# Reading the interface between a minibinder and RuvA

One leucine in a helix of the target offers a binder both a greasy side chain to lean on and a backbone to hydrogen-bond with. That target is the Holliday junction branch migration complex subunit RuvA from Candidatus Azambacteria, and the binder is a 63-residue minibinder with two helices joined by a loop.

Target sequence: MISRLKGILETKAEKYVIMDIGGIGFKVFVSAATLENLPAAGQSATLHTHLNVREDALELYGFLTQEELNFFELLITVSGVGPRVALGVLSIAPVKTLAPAIARGEVEFLTKVSGIGTKIAQKIILELKDKIIKLGFEAGEAATLEDYEVIDALIGLGYTPSQARRAVRNLPKEIKGVEKRIKEALKTLGK

Starting binder sequence: LEAQFQRTLRRYLRAAANYYRQMYRLVDGPWSDRVFFRIERDHRRRVRRLKARLLQLLREMEQ

Co-folded model of the target and the binder:
Amino acid sequence: MISRLKGILETKAEKYVIMDIGGIGFKVFVSAATLENLPAAGQSATLHTHLNVREDALELYGFLTQEELNFFELLITVSGVGPRVALGVLSIAPVKTLAPAIARGEVEFLTKVSGIGTKIAQKIILELKDKIIKLGFEAGEAATLEDYEVIDALIGLGYTPSQARRAVRNLPKEIKGVEKRIKEALKTLGK
Amino acid sequence: LEAQFQRTLRRYLRAAANYYRQMYRLVDGPWSDRVFFRIERDHRRRVRRLKARLLQLLREMEQ
């Protein structure tokens, strides 16, 4: 799994960059907004990445921040939203604008993205509204999708999203498994 | 005590998963406020009981 690349920007094209890491050129798809914020070709850059595995291809998608990557990975969980459609969403506004709009159920701006009709926009709102709130995208303290099951379980037990995210963030990294992580988080929250 | 905690935690997680499935089915089909509120009430009551038991077991295990 390739989660981050740091290297020299070799090429900036319309929809992707080529990053040179020690003589290996990686083609990384990016949003238009990310292209505008990347330095000129020949300079160093760091991208947070998502590896998309297809039967006949491996594709890298790149983001300037971990928050953007987390939001992208959340978007592609929605049926009918693939990586390219998700990049389209991130091209129309920053996460700090998109997340509150989705949390409030605002569907109209999503339909402006190519590949998103009314039905898909409604699916995005339905499936992501609570996840965006629970993961903390509105607060700028977004947890990773990997932590969602534990955070959601704690919120379902009646803790606030902020309490749940904090408890999970403070867990020792060696504690593995959803059930053990919930148990250890409850010890902290029950004090 | 550990086995009781694990069993209770799994009952909670199973109840939560069932609650989400019921809600997805309700949203994908004909909406009914009556069914929605019944599901919400039953789940809230079950969760309250299971949470109290989980916290009690945690306190006992710390002794």

All structures and binding changes here are computed predictions, not measurements. The leucine is target Leu157, and the starting binder is the first lead. Each mutant is made from the current lead and replaces it only if predicted to bind better.

## 1. F5L

Binder Phe5, in the first helix, rests against target Lys183. Does F5L raise predicted binding?

Result: It doesn't; it lowers it. The mutant cannot be placed reliably on the target, so its contacts are unknown. A broad ring may cover the lysine's hydrocarbon stem better than leucine can. Phe5 stays.

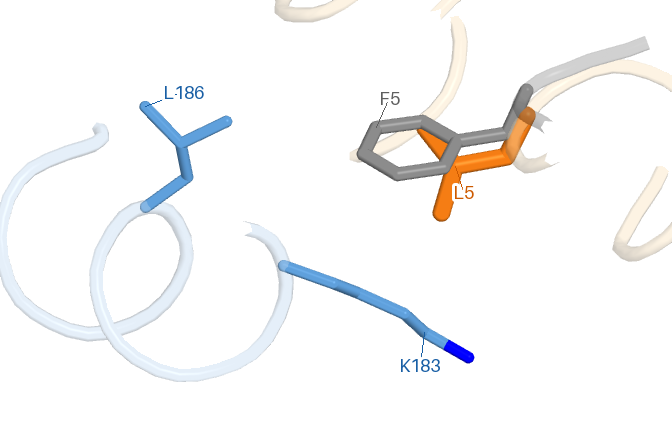
F5L, with the old side chain gray, the new one orange, and target Lys183 and Leu186 blue. Each close-up shows one of several predicted models, with close polar atoms joined by dashes; the text goes by what most predictions agree on, which may be fewer bonds.

## 2. V47L

Binder Val47, in the second helix, touches target Leu157. Would the V47L mutant be expected to bind less well than the current lead?

Result: Yes, less well. No dependable bound structure emerges. Both residues are hydrophobic, so the likely problem is shape, with the longer leucine crowding a spot that valine fits. Val47 stays.

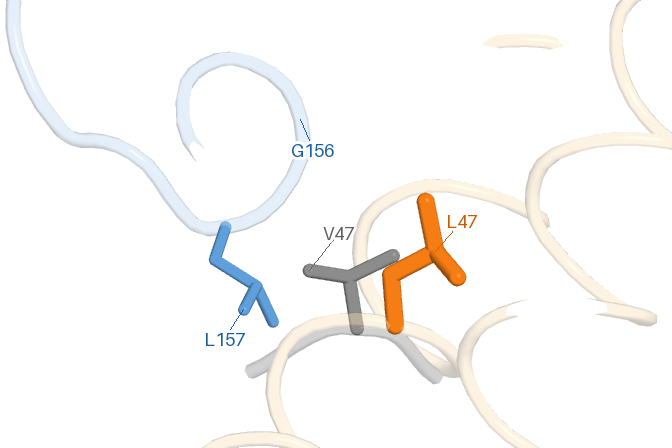
V47L laid onto the earlier design's pose, beside target Gly156 and Leu157.

## 3. L58W

Binder Leu58, late in the second helix, lies against target Lys183, Leu186 and Lys187. Is L58W predicted to give a better binder, a worse one, or an equivalent?

Result: A worse binder. Its placement is uncertain, but tryptophan's double ring may be too bulky to settle among these side chains. Leu58 is retained.

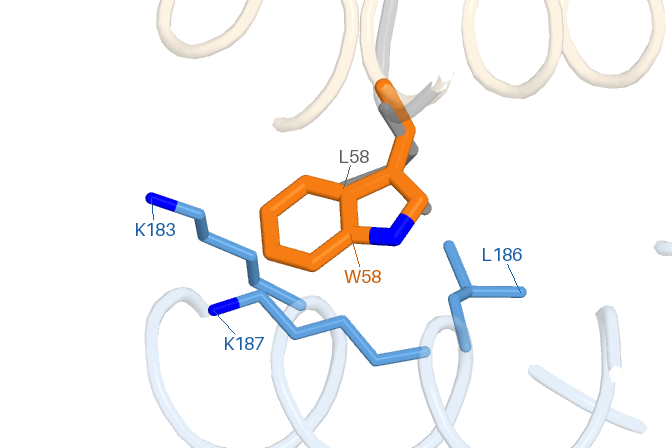
L58W laid onto the earlier design's pose, with target Lys183, Leu186 and Lys187.

## 4. K51V

Binder Lys51, in the second helix, hydrogen-bonds to the backbone of target Leu157 and lies against that residue and Tyr159. Does K51V improve or worsen modelled binding?

Result: It worsens it, and the complex has no clear arrangement. Valine's side chain cannot donate a hydrogen bond and lacks lysine's reach; either loss could be responsible. Lys51 stays.

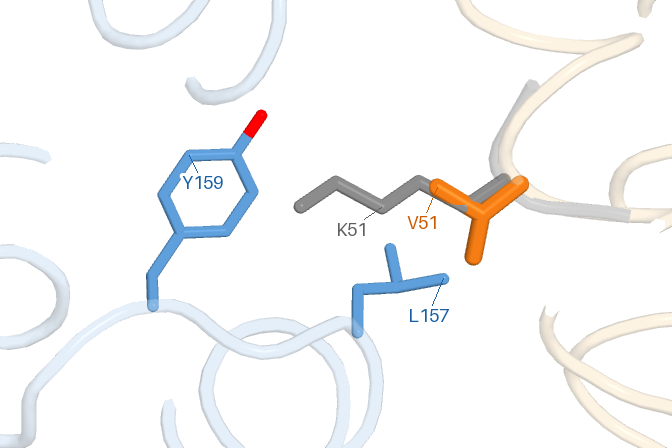
K51V laid onto the earlier design's pose, near target Leu157 and Tyr159.

## 5. Y12I

Binder Tyr12, in the first helix, covers target Ala153, Gly156 and Leu157, and hydrogen-bonds to the backbones of Ala153 and Leu157. Is Y12I a help, a hindrance, or neither for predicted binding?

Result: A hindrance. The mutant finds no trustworthy position. Alanine and glycine leave the target backbone accessible, which plausibly suits a flat ring tipped with a hydroxyl. Isoleucine has neither feature, and Tyr12 is kept.

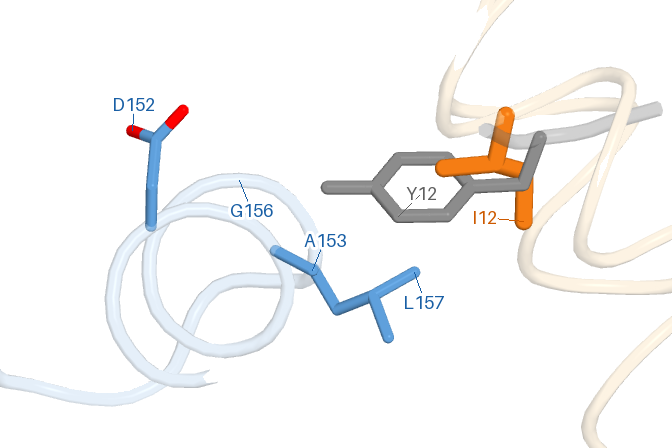
Y12I with target Asp152, Ala153, Gly156 and Leu157.

## 6. L54M

Binder Leu54, in the second helix, only grazes target Leu157. Is binding predicted to be tighter or looser after L54M?

Result: Tighter. Met54 settles against Leu157, probably because its longer, unbranched chain reaches where leucine cannot. The gain comes even though binder Tyr20 loses its hydrogen bonds to target Lys134 and Asp152. This mutant becomes the current lead.

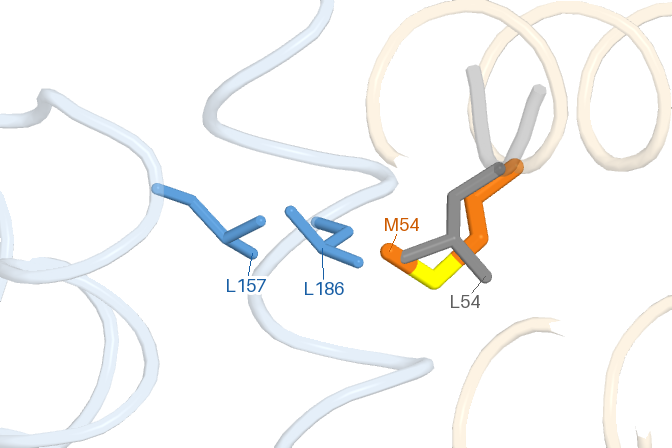
L54M with target Leu157 and Leu186.

## 7. Y24R

Binder Tyr24, in the first helix, has no consistent contact with the target. Does Y24R raise predicted binding?

Result: It does, by a large margin. Arg24 lies against target Leu126 and forms a salt bridge with Glu127. Binder Tyr20 and Met23 also gain contact with Leu126, and Met23 with target Gln122. Arginine's long stem and charged tip seem to suit a leucine beside a glutamate, and may help seat this whole stretch of helix. Y24R joins L54M in the current lead.

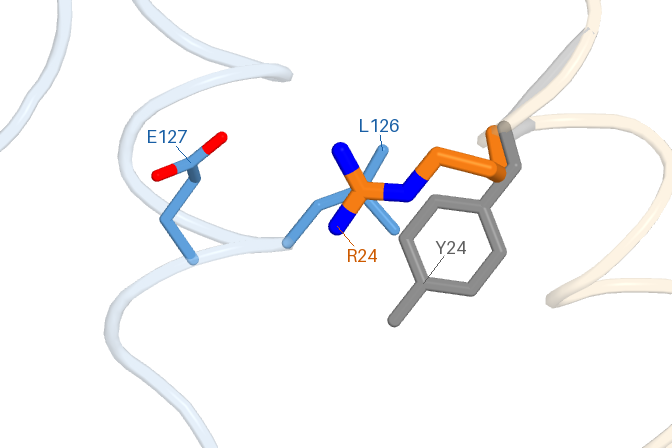
Y24R, with the old binder laid onto the new pose, beside target Leu126 and Glu127.

## 8. L13P

Binder Leu13, in the middle of the first helix, touches target Ile182. Would the L13P mutant be expected to bind less well than the current lead?

Result: Yes, far less well, with no reliable docking. Proline lacks the backbone hydrogen that a helix needs, so it probably distorts the helix as well as removing a hydrophobic contact. Leu13 stays.

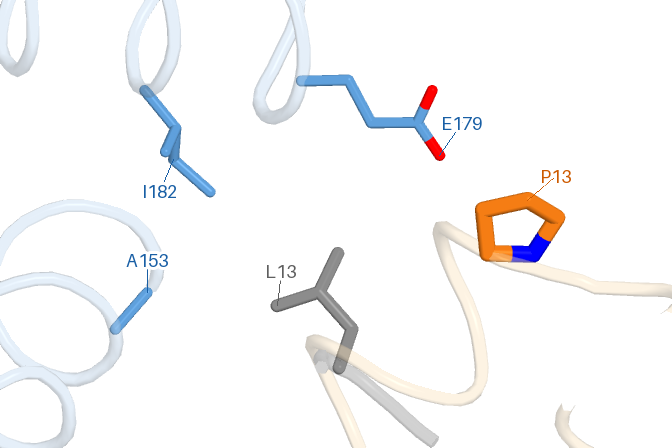
L13P laid onto the earlier design's pose, with target Ala153, Glu179 and Ile182.

## 9. R10L

Binder Arg10, in the first helix, lies along target Glu179 and forms a salt bridge with it. Is R10L predicted to give a better binder, a worse one, or an equivalent?

Result: A much worse binder. Leu10 still touches Glu179, but the salt bridge is gone. Farther along, binder Tyr20 and Met23 lose target Leu126, and Met23 also loses Gln122. Contact without a positive charge appears insufficient, and Arg10 is kept.

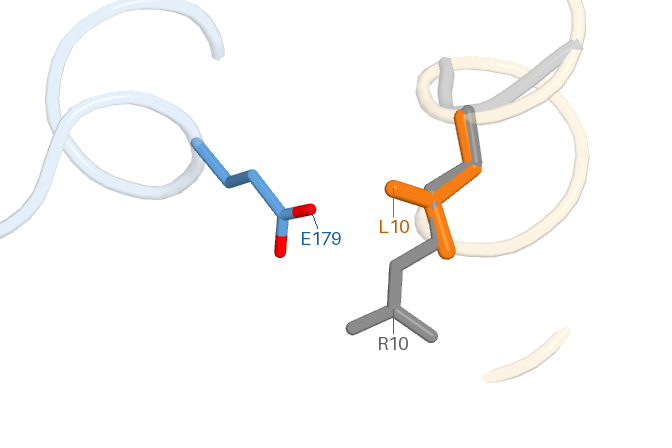
R10L beside target Glu179.

## 10. R10H

The same binder Arg10, paired with target Glu179, now becomes histidine. Does R10H improve or worsen modelled binding?

Result: It worsens it greatly. His10 touches Glu179 and hydrogen-bonds to it, but binder Phe5, Leu13 and Tyr20 lose contact with target Leu186, Ile182 and Leu126, respectively. Histidine is shorter than arginine and mostly uncharged at neutral pH, so both replacements suggest a need for charge and reach. Arg10 stays.

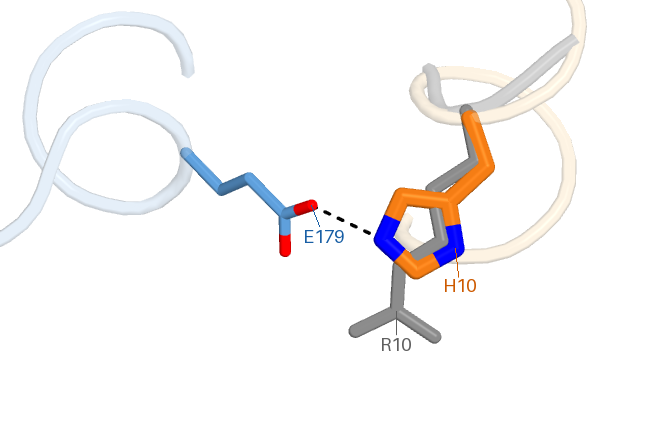
R10H beside target Glu179.

## 11. Y12M

Binder Tyr12 still covers target Ala153, Gly156 and Leu157, with its hydrogen bonds to the target backbone intact. Is Y12M a help, a hindrance, or neither for predicted binding?

Result: A severe hindrance, leaving the bound arrangement unresolved. Neither flexible methionine nor branched isoleucine stands in for tyrosine, which suggests that the ring, the hydroxyl or both matter. The current lead is unchanged.

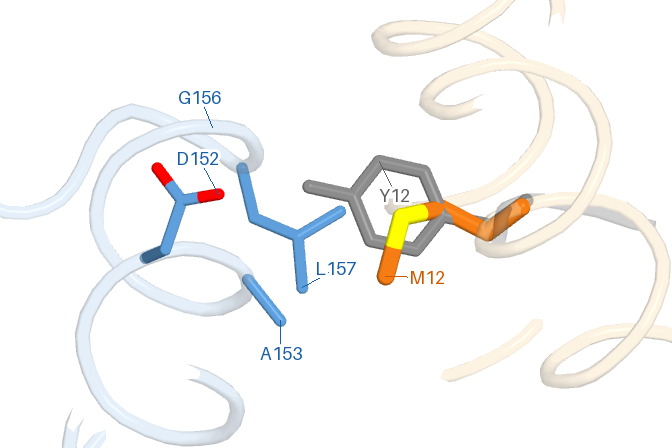
Y12M with target Asp152, Ala153, Gly156 and Leu157.

## 12. W31E

Binder Trp31, in the loop, rests on target Thr118, Lys119 and Gln122. Is binding predicted to be tighter or looser after W31E?

Result: Looser. Glu31 makes no lasting contact, despite the nearby lysine. Binder Arg24 also loses target Leu126 and Glu127, and binder Val27 loses Gln122. The broad tryptophan ring probably steadies this end of the interface, and it is retained.

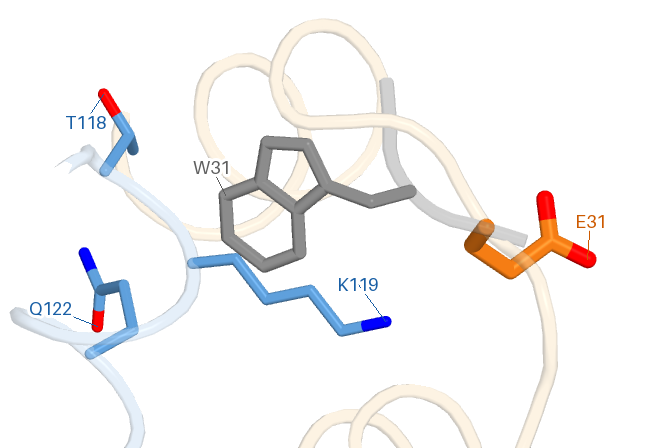
W31E with target Thr118, Lys119 and Gln122.

## 13. E40R

Binder Glu40, in the second helix, has no stable partner on the target. Does E40R raise predicted binding?

Result: It does. Arg40 forms a salt bridge with target Glu108, so reversing the charge likely turns a possible repulsion into an attraction. The current lead now carries E40R alongside Y24R and L54M.

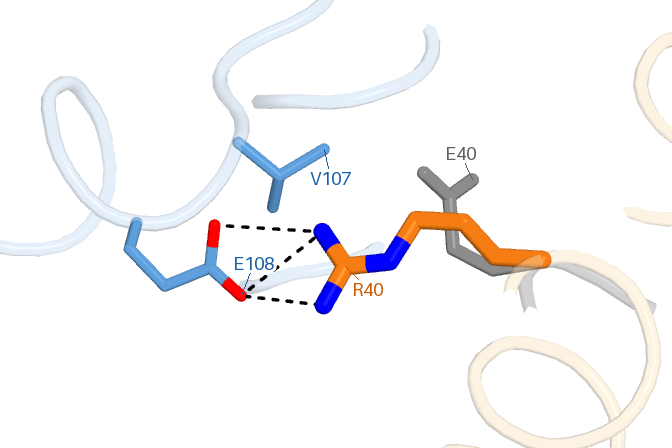
E40R with target Val107 and Glu108.

## 14. V27D

Binder Val27, near the end of the first helix, nestles among target Gln122, Lys123 and Leu126. Would the V27D mutant be expected to bind less well than the current lead?

Result: Yes, far less well. Asp27 keeps no steady contact, binder Tyr20 loses Leu126, and binder Met23 loses Gln122 and Leu126. The patch probably presents mostly hydrocarbon, even from its polar residues, making a charge costly to bury. Val27 stays.

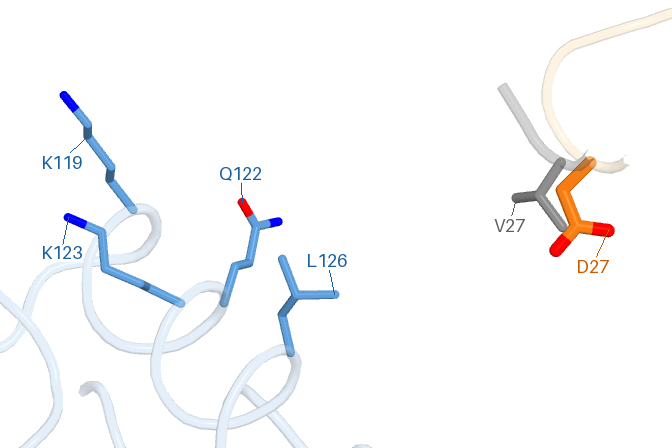
V27D with target Lys119, Gln122, Lys123 and Leu126.

## 15. Y20E

Binder Tyr20, in the first helix, leans on target Leu126. Is Y20E predicted to give a better binder, a worse one, or an equivalent?

Result: Roughly equivalent. Glu20 only brushes Leu126, and binder Arg24 loses its salt bridge with target Glu127. The contacts do not explain why this costs so little, though it cautions against crediting the Y24R gain to that bridge alone. Y20E is not carried forward.

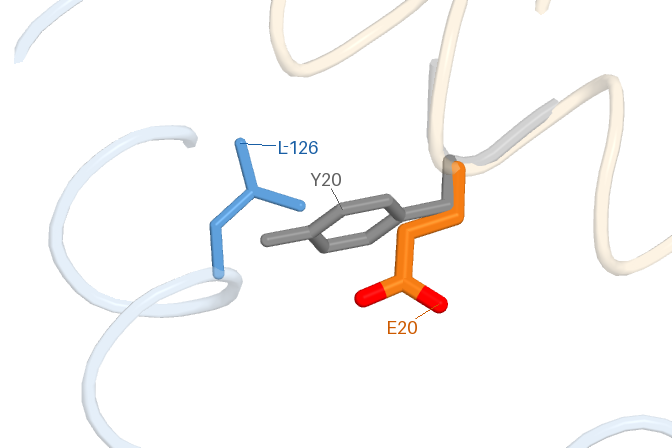
Y20E beside target Leu126.

## What this target wants from a binder

The best design combines Y24R, E40R and L54M. Its interface is modelled with confidence, and it is predicted to bind far better than the start.

Final binder sequence: LEAQFQRTLRRYLRAAANYYRQMRRLVDGPWSDRVFFRIRRDHRRRVRRLKARMLQLLREMEQ

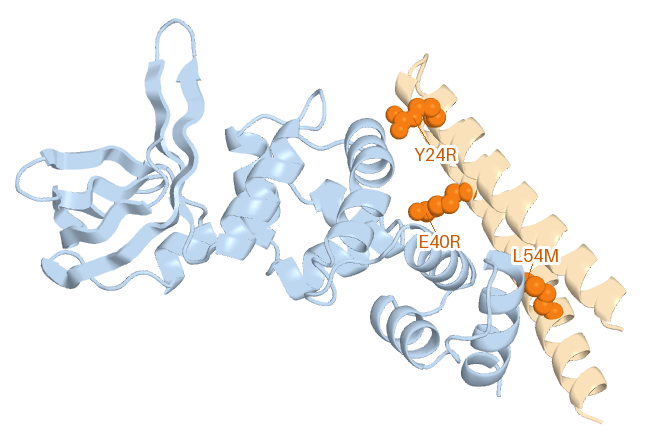
The whole final complex, with the target pale blue, the binder pale orange and the side chains that differ from the start as orange spheres.

Around target Leu157, the predictions favor binder Tyr12 and Lys51 for hydrogen bonds to the backbone, with compact Val47 and flexible Met54 for hydrophobic contact. Along the target helix from Glu179 to Lys187, they favor positively charged Arg10, aromatic Phe5 and leucines at binder positions 13 and 58.

On the target helix from Thr118 to Glu127, they favor long, charged Arg24, nonpolar Val27 and broad Trp31 from the binder, while Arg40 pairs with target Glu108 nearby. Binder position 20 is more forgiving, accepting glutamate as well as tyrosine.

The predictions argue against proline within the first helix, extra bulk at binder positions 47 and 58, acidic residues at 27 and 31, losing the ring at 5 or 12, and giving up the long, positive side chain at 10 or 51.